An isoleucine in a loop, just ahead of a β-strand, lay within a site of strands and loops on the Smr domain-containing protein from a Chloroflexota bacterium. The binder was a nanobody, numbered sequentially rather than by an antibody scheme. All structures and binding outcomes described here were computed, not measured.

Target sequence: MADLGTPGEPVLDLHGLRVAEAVRRTNGFLFGEQARGTISVRIVTGHGTGAVKEAIRELLRGHPAVASARPALRTDAAMLVLLKPPRAGRRP

Starting nanobody: QVQLQESGGGLVQAGGSLRLSCAASGNISSDYPMGWYRQAPGKEREFVAAIYGSDMTYYADSVKGRFTISRDNAKNTVYLQMNSLKPEDTAVYYCASGNVEYWGQGTQVTVSS

In silico complex, binder last:
Amino acid sequence: MADLGTPGEPVLDLHGLRVAEAVRRTNGFLFGEQARGTISVRIVTGHGTGAVKEAIRELLRGHPAVASARPALRTDAAMLVLLKPPRAGRRP
Amino acid sequence: QVQLQESGGGLVQAGGSLRLSCAASGNISSDYPMGWYRQAPGKEREFVAAIYGSDMTYYADSVKGRFTISRDNAKNTVYLQMNSLKPEDTAVYYCASGNVEYWGQGTQVTVSS
Repeated sequence: MADLGTPGEPVLDLHGLRVAEAVRRTNGFLFGEQARGTISVRIVTGHGTGAVKEAIRELLRGHPAVASARPALRTDAAMLVLLKPPRAGRRP
Repeated sequence: QVQLQESGGGLVQAGGSLRLSCAASGNISSDYPMGWYRQAPGKEREFVAAIYGSDMTYYADSVKGRFTISRDNAKNTVYLQMNSLKPEDTAVYYCASGNVEYWGQGTQVTVSS
């Protein structure tokens, strides 16, 4: 029941990436989706890779765009992420 | 396609409480992410609260501690419990999901002093 997602939920797939590249892509993805007003995203870290999973978990814990994050209950290869809204009233 | 329907708005005195509901129908899971937004006359729509799954929540500073978002998975419905209401909470309240592409029609909340 939990972790099924919704239609149109953005997914970032980090399978096969090294930690540095995974972190860079995740950072860009989080800020980009926050700016679009996206409520939630899903990040797939892949099976059996502890280094990428741990790095992404740490990035999400302190990330300014992230309100909350946790591992998906049905697969430990994905993170569910609730995003903070974009800051209101600020435009470039 | 997803349909969202808000309900539970009304007129209430300051200090009072209301419970808003957002019922989802269509091809959507029972733990869908949902956000509550509100728009007062002459103002831009603003974020109020969001929920993802059963336990991931976030609140705007202006409502934190007074409003609680929750869900009932069996009913495919998300709630906003609004306590200690103030006149500045007066607005049309909307629920939204997805990339904020699915919106309800809104429910009016009016808080009198």

That isoleucine, target I39, initially met binder P33 in CDR1 and V100 in CDR3. The binder's CDR2 covered the target strands with Y52, M56 and Y58, while its framework residue F47 rested on target P85. Each design was made from the best one so far, termed the incumbent.

The first design combined S to K at position 97, N to K at 99 and V to I at 100, all in CDR3. S97 had grazed target T6, N99 had hydrogen-bonded to the target G8 backbone and contacted T38, and V100 had leaned on I39. In silico, affinity declined relative to the incumbent. K97 found no steady partner, K99 only brushed target R36, T38 and I39, and I100 met R91 instead. Binder G98 gained a backbone hydrogen bond with target I39, which apparently did not offset the losses.

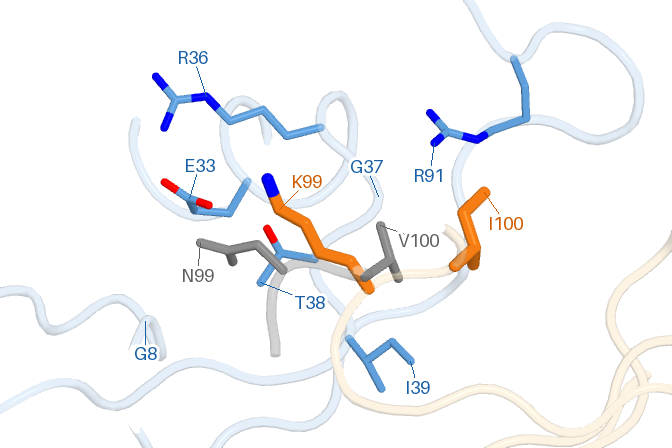
N to K at 99 and V to I at 100 near target G8, T38, I39 and R91, with old side chains gray, new ones orange and target residues blue. Only one of the repeated predictions is pictured each time, with dashes for its possible hydrogen bonds; some don't hold up in repeat predictions, and the text doesn't count them.

In CDR2, M to F at position 56 replaced a side chain lying across target S68, A69, R70, V81 and L82. Introduced into the incumbent, it produced a predicted loss in binding. The ring contacted target L80 in place of V81, and binder Y52 switched its hydrogen bond from target E9 to R42. A rigid ring may have fitted these strands less comfortably than flexible methionine.

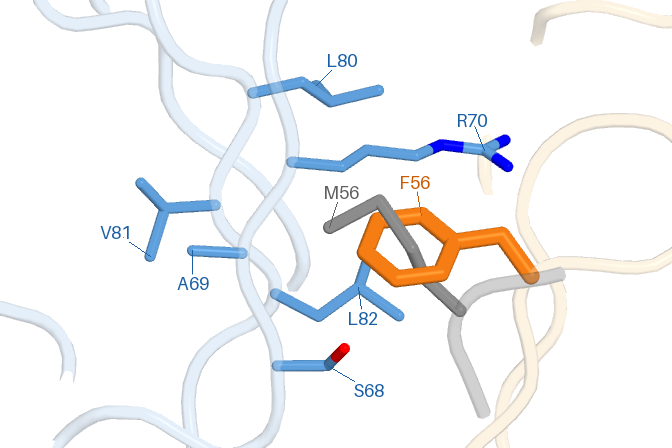
M to F at 56, with target S68 to R70 and L80 to L82.

The next design carried S to E at position 54 in CDR2, with V to G at 100 and E to Y at 101 in CDR3. Only V100 had held a steady contact, with target I39. Where these substitutions were made, modelled affinity slipped. None of the new residues engaged the target. Although binder N99 now reached I39, removing the valine's nonpolar cover was a plausible cost.

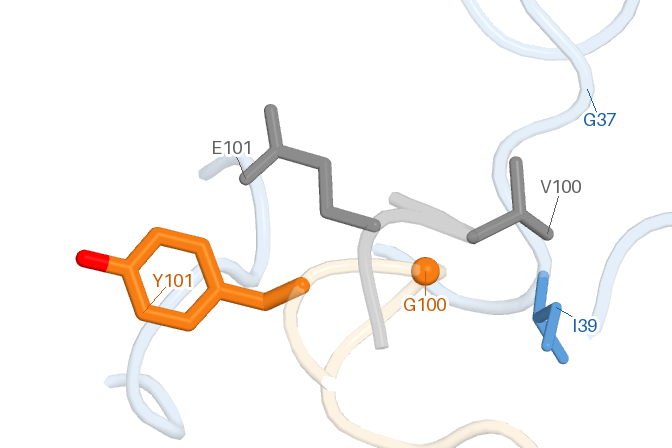
V to G at 100 and E to Y at 101, near target G37 and I39.

In CDR1, Y to L at position 32 exchanged a ring resting on target T6 for a smaller aliphatic group. Versus the incumbent, this design was predicted to bind better, and it was carried forward. L32 only grazed T6, but binder V100 and W103 gained contact with target P92. Reduced bulk may have let the nanobody settle more favorably.

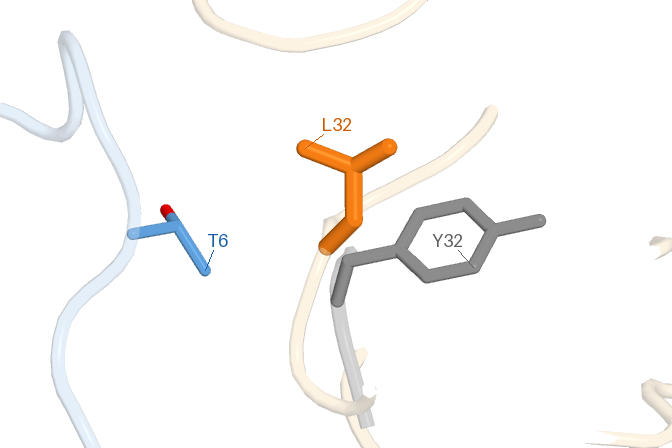
Y to L at 32, beside target T6.

M to N at position 56 was then combined with N to L at 99 and V to L at 100. M56 had covered target S68, A69 and L80 to L82, N99 had touched T38, and V100 had met I39 and P92. Set against the incumbent, the variant bound far more weakly in the model. No reliable pose emerged. A polar amide facing the target's leucines could have contributed, but the substitutions were not separated.

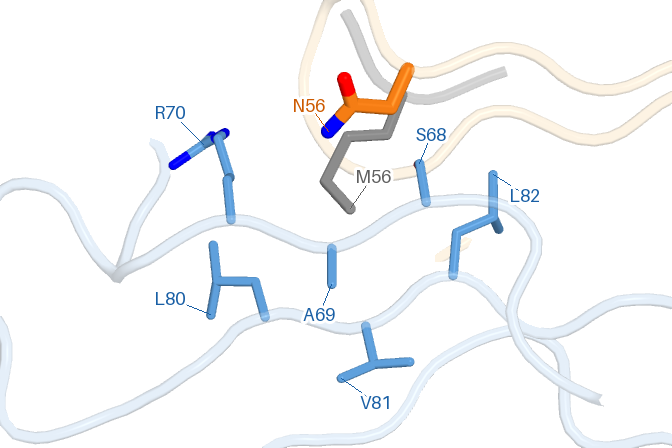
M to N at 56, overlaid on the earlier pose, with target S68 to R70 and L80 to L82.

E to Y at position 101 was next made alone, replacing a glutamate with no steady target contact. Computed affinity fell far below that of the incumbent. The tyrosine also lacked a partner. Binder V100 and W103 lost target P92, while binder N99 gained a hydrogen bond to the target S40 backbone. These changes did not readily explain so large a decline.

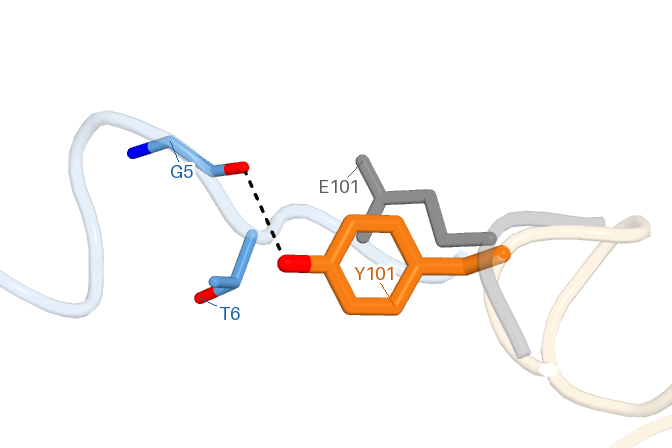
E to Y at 101 near target G5 and T6, with the old binder overlaid on the new pose.

N to A at position 27 removed a CDR1 amide that had skimmed target P7. The substitution produced essentially no net change in predicted binding and was not retained. A27 made no steady contact, and binder N99 gained hydrogen bonds to the backbone of target I39 and S40. Position 27 appeared to be peripheral.

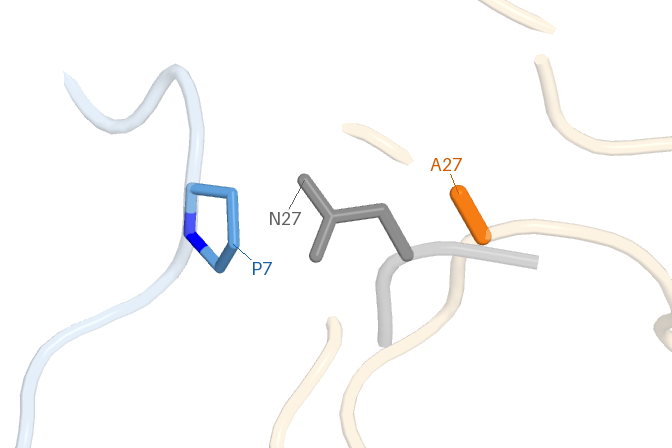
N to A at 27, near target P7.

Another design spanned the three CDRs, with M to F at position 34, Y to L at 52 and G to S at 98. M34 and G98 had grazed target I39, whereas Y52 had hydrogen-bonded to target E9 and lain against S40 and L80 to L82. With these substitutions, predicted affinity climbed, and the design became the incumbent. L52 kept target S40, L80 and L82, F34 and S98 made only glancing contacts, and binder L32 settled onto target T6. Leucine plausibly suited the nonpolar strand surface even without the hydrogen bond, although no single substitution could be credited.

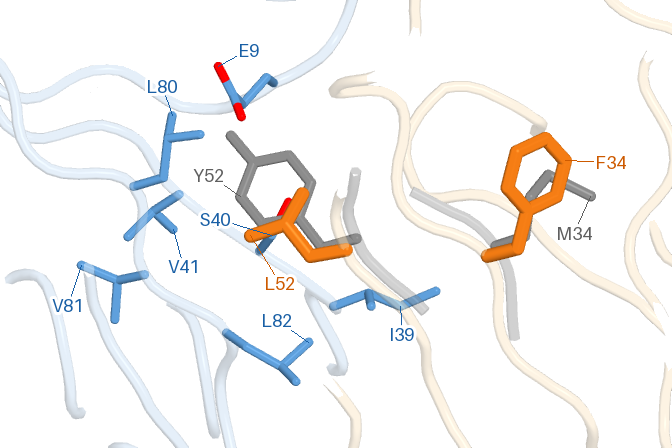
Y to L at 52 and M to F at 34, with target E9, I39, S40, L80 and L82.

S to Q at position 29 in CDR1 was accompanied by G to A at 53 and Y to Q at 58 in CDR2. S29 had hydrogen-bonded to target T6, G53 had brushed R70, and Y58 had rested on A67, K84 and P85. The design was predicted to bind far worse than the incumbent and could not be placed with confidence. Loss of the broad tyrosine face was one possible cause, and crowding at position 53 another.

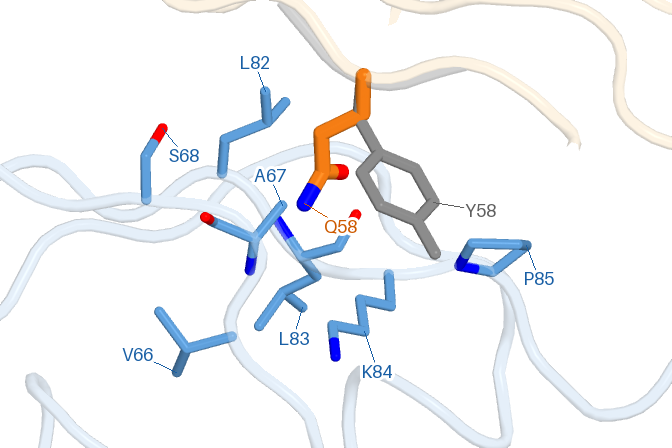
Y to Q at 58, overlaid on the earlier pose, with target A67, K84 and P85.

G to N at position 35 added a side chain where CDR1 had scarcely reached target I39. Of variant and incumbent, the variant was the weaker predicted binder. N35 now pressed against I39, with no other contact changes. Placing an amide against a hydrocarbon may have cost more in lost hydration than it returned in this setting.

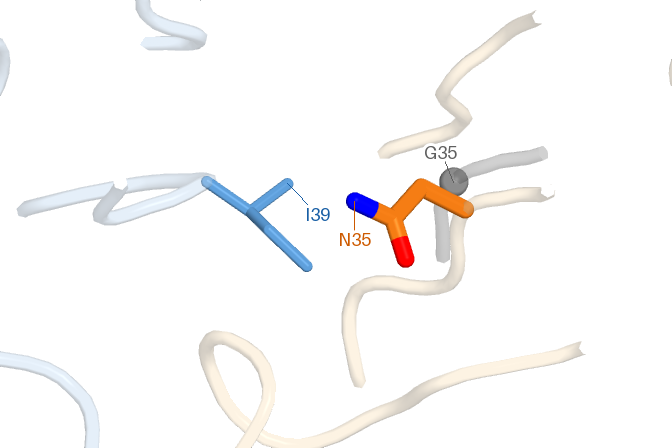
G to N at 35, beside target I39.

G to N at position 35 was then joined by V to F at 100 and E to Y at 101. In the incumbent, G35 had grazed target I39, and neither V100 nor E101 had a steady partner. In silico, affinity improved, and all three substitutions were carried forward. The pose shifted: N35 and F100 both met target I39, Y101 lay on target P7 and G8, and binder L32 reached target E9. Two of these substitutions had been unfavorable alone in earlier incumbents, suggesting that their value depended on their neighbors and on the new pose.

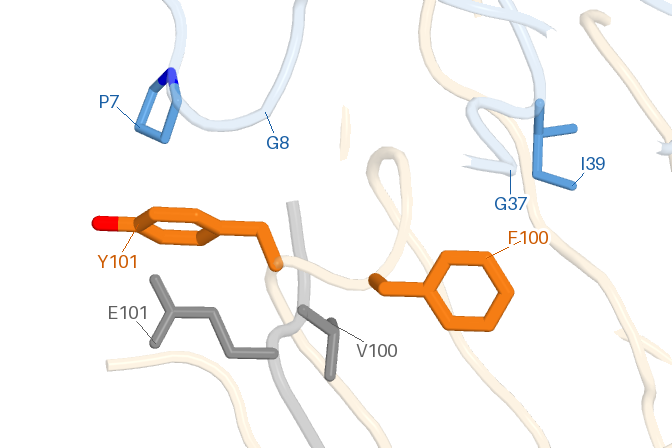
V to F at 100 and E to Y at 101, with target P7, G8, G37 and I39.

CDR3 next received N to L at position 99, F to Y at 100 and Y to V at 101. N99 had hydrogen-bonded to the backbone of target G8, I39 and S40, while the two rings had covered I39, P7 and G8. Introduced together, the substitutions produced a large loss in predicted binding. No dependable pose was found. Leucine's side chain cannot form the amide's hydrogen bonds, which offered a likely but partial explanation.

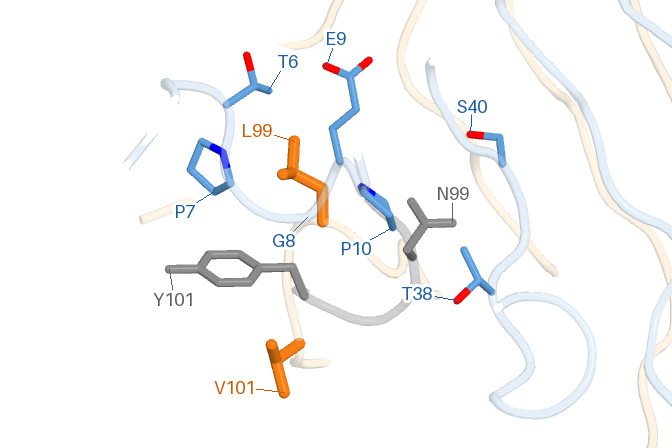
N to L at 99 and Y to V at 101, overlaid on the earlier pose, with target P7, G8, T38 and S40.

L to I at position 52 was combined with S to T at 98 and Y to A at 101. L52 had contacted target S40, L80 and L82; target P7 and G8 had been brushed by S98 and covered by Y101. Modelled affinity dropped steeply. I52 retained only L82, T98 met G8, and A101 scarcely reached the loop. Binder D55 gained a salt bridge with target R70, but binder D31 lost one with target R42, and binder L32 left target T6 and E9. Poorer packing on both strand and loop probably contributed.

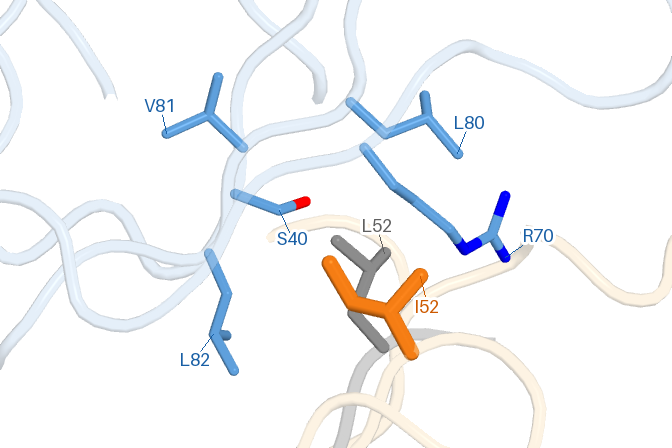
L to I at 52, with target S40, R70, L80 and L82.

A further design carried L to P at position 52, S to N at 98 and F to L at 100. The old residues had, respectively, covered target S40, L80 and L82, skimmed P7 and G8, and rested on I39. Versus the incumbent, it was expected to bind far worse. Its placement was uncertain. Proline may have distorted CDR2, though the CDR3 changes could also have mattered.

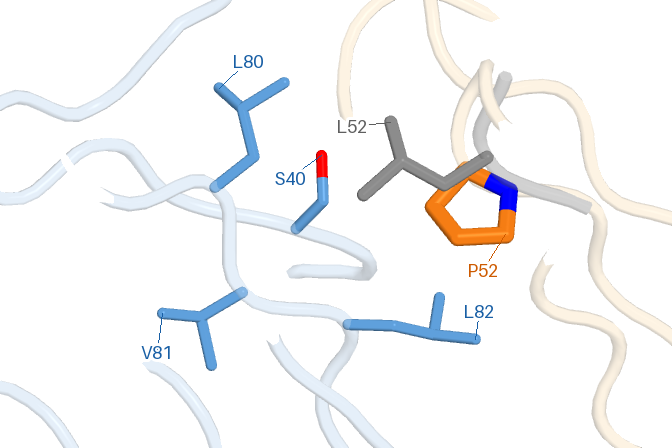
L to P at 52, overlaid on the earlier pose, with target S40 and L80 to L82.

Y to E at position 101 restored the original glutamate in place of the ring on target P7 and G8. Compared with the incumbent, the variant bound far more weakly in the prediction. E101 kept P7 but not G8, and binder L32 lost target E9, although binder S98 gained a hydrogen bond to the P7 backbone. A flat ring probably suited this proline and glycine surface, but only in a pose that brought them together.

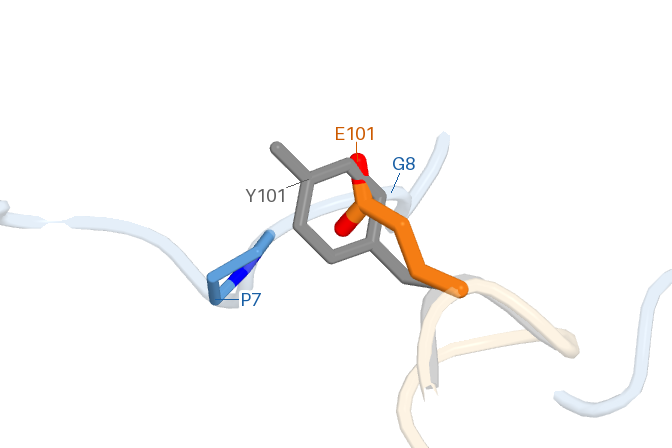
Y to E at 101, beside target P7 and G8.

N to F at position 99 replaced the amide that had touched target T38 and bonded to the backbone of G8, I39 and S40. In silico, affinity declined sharply relative to the incumbent, and no convincing complex formed. This lone substitution suggested a need for a small polar group against the target backbone, consistent with the designs carrying lysine or leucine there.

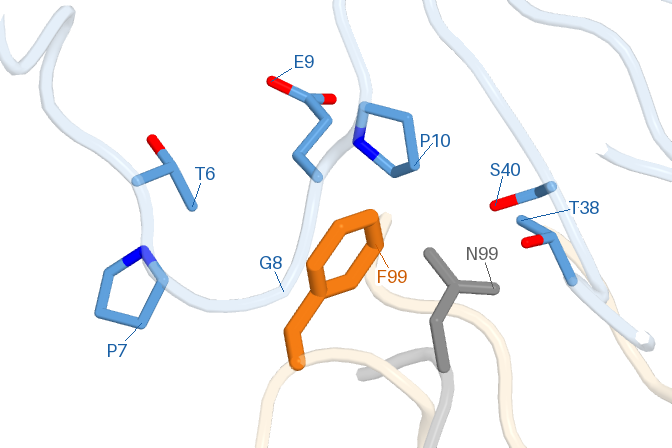
N to F at 99, overlaid on the earlier pose, with target G8, T38 and S40.

N to G at position 35 was combined with M to N at 56 and S to G at 98. N35 had contacted target I39, M56 had spanned S68 to R70 and L82, and S98 had grazed P7 and G8. The substitutions produced a large predicted loss in binding, with no trustworthy pose. Both designs bearing N56 had thus fared badly, hinting that methionine's nonpolar reach mattered, although neither isolated it.

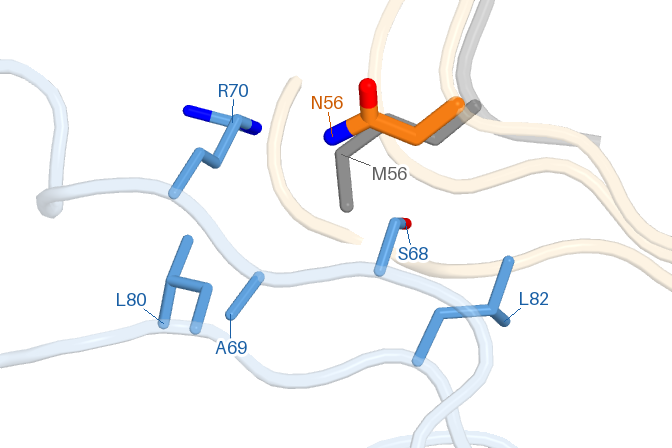
M to N at 56, with target S68, A69, R70, L80 and L82.

The best design overall was the one that introduced N35, F100 and Y101 together, on top of L32, F34, L52 and S98. It was predicted to bind far better than the starting nanobody, with a confidently modelled interface.

Final nanobody: QVQLQESGGGLVQAGGSLRLSCAASGNISSDLPFNWYRQAPGKEREFVAAILGSDMTYYADSVKGRFTISRDNAKNTVYLQMNSLKPEDTAVYYCASSNFYYWGQGTQVTVSS

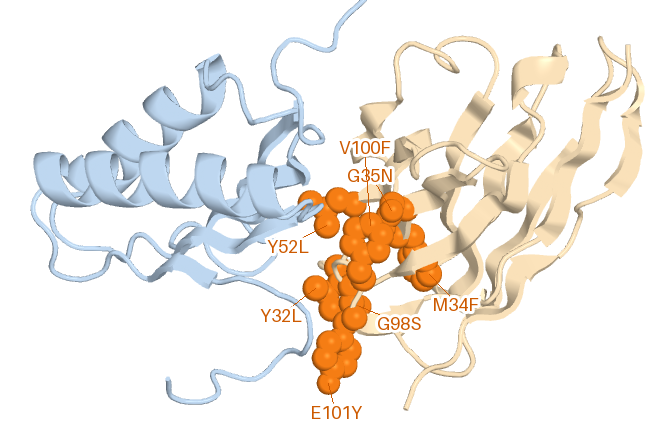
The final complex, with the target pale blue, the binder pale orange and side chains differing from the start as orange spheres.

The predictions favored a binder that combined backbone recognition with nonpolar packing. In CDR3, they favored asparagine at 99 to hydrogen-bond with target G8, I39 and S40, phenylalanine at 100 against I39, and tyrosine at 101 over P7 and G8. Binder P33, N35 and F47 also surrounded target I39, though N35 and Y101 were favorable only in the combination that included F100. Over the target strands, the preferred binder had leucine at 52, flexible methionine at 56 and tyrosine at 58. In CDR1, it had leucine at 32 against target T6 and E9, and aspartate at 31 paired with target R42.

The predictions disfavored phenylalanine at binder positions 56 and 99, and glutamate at 101 once the ring there was seated. Less directly, combined substitutions argued against lysine or leucine at 99, asparagine at 56, isoleucine or proline at 52, and loss of the aromatic side chain at 58.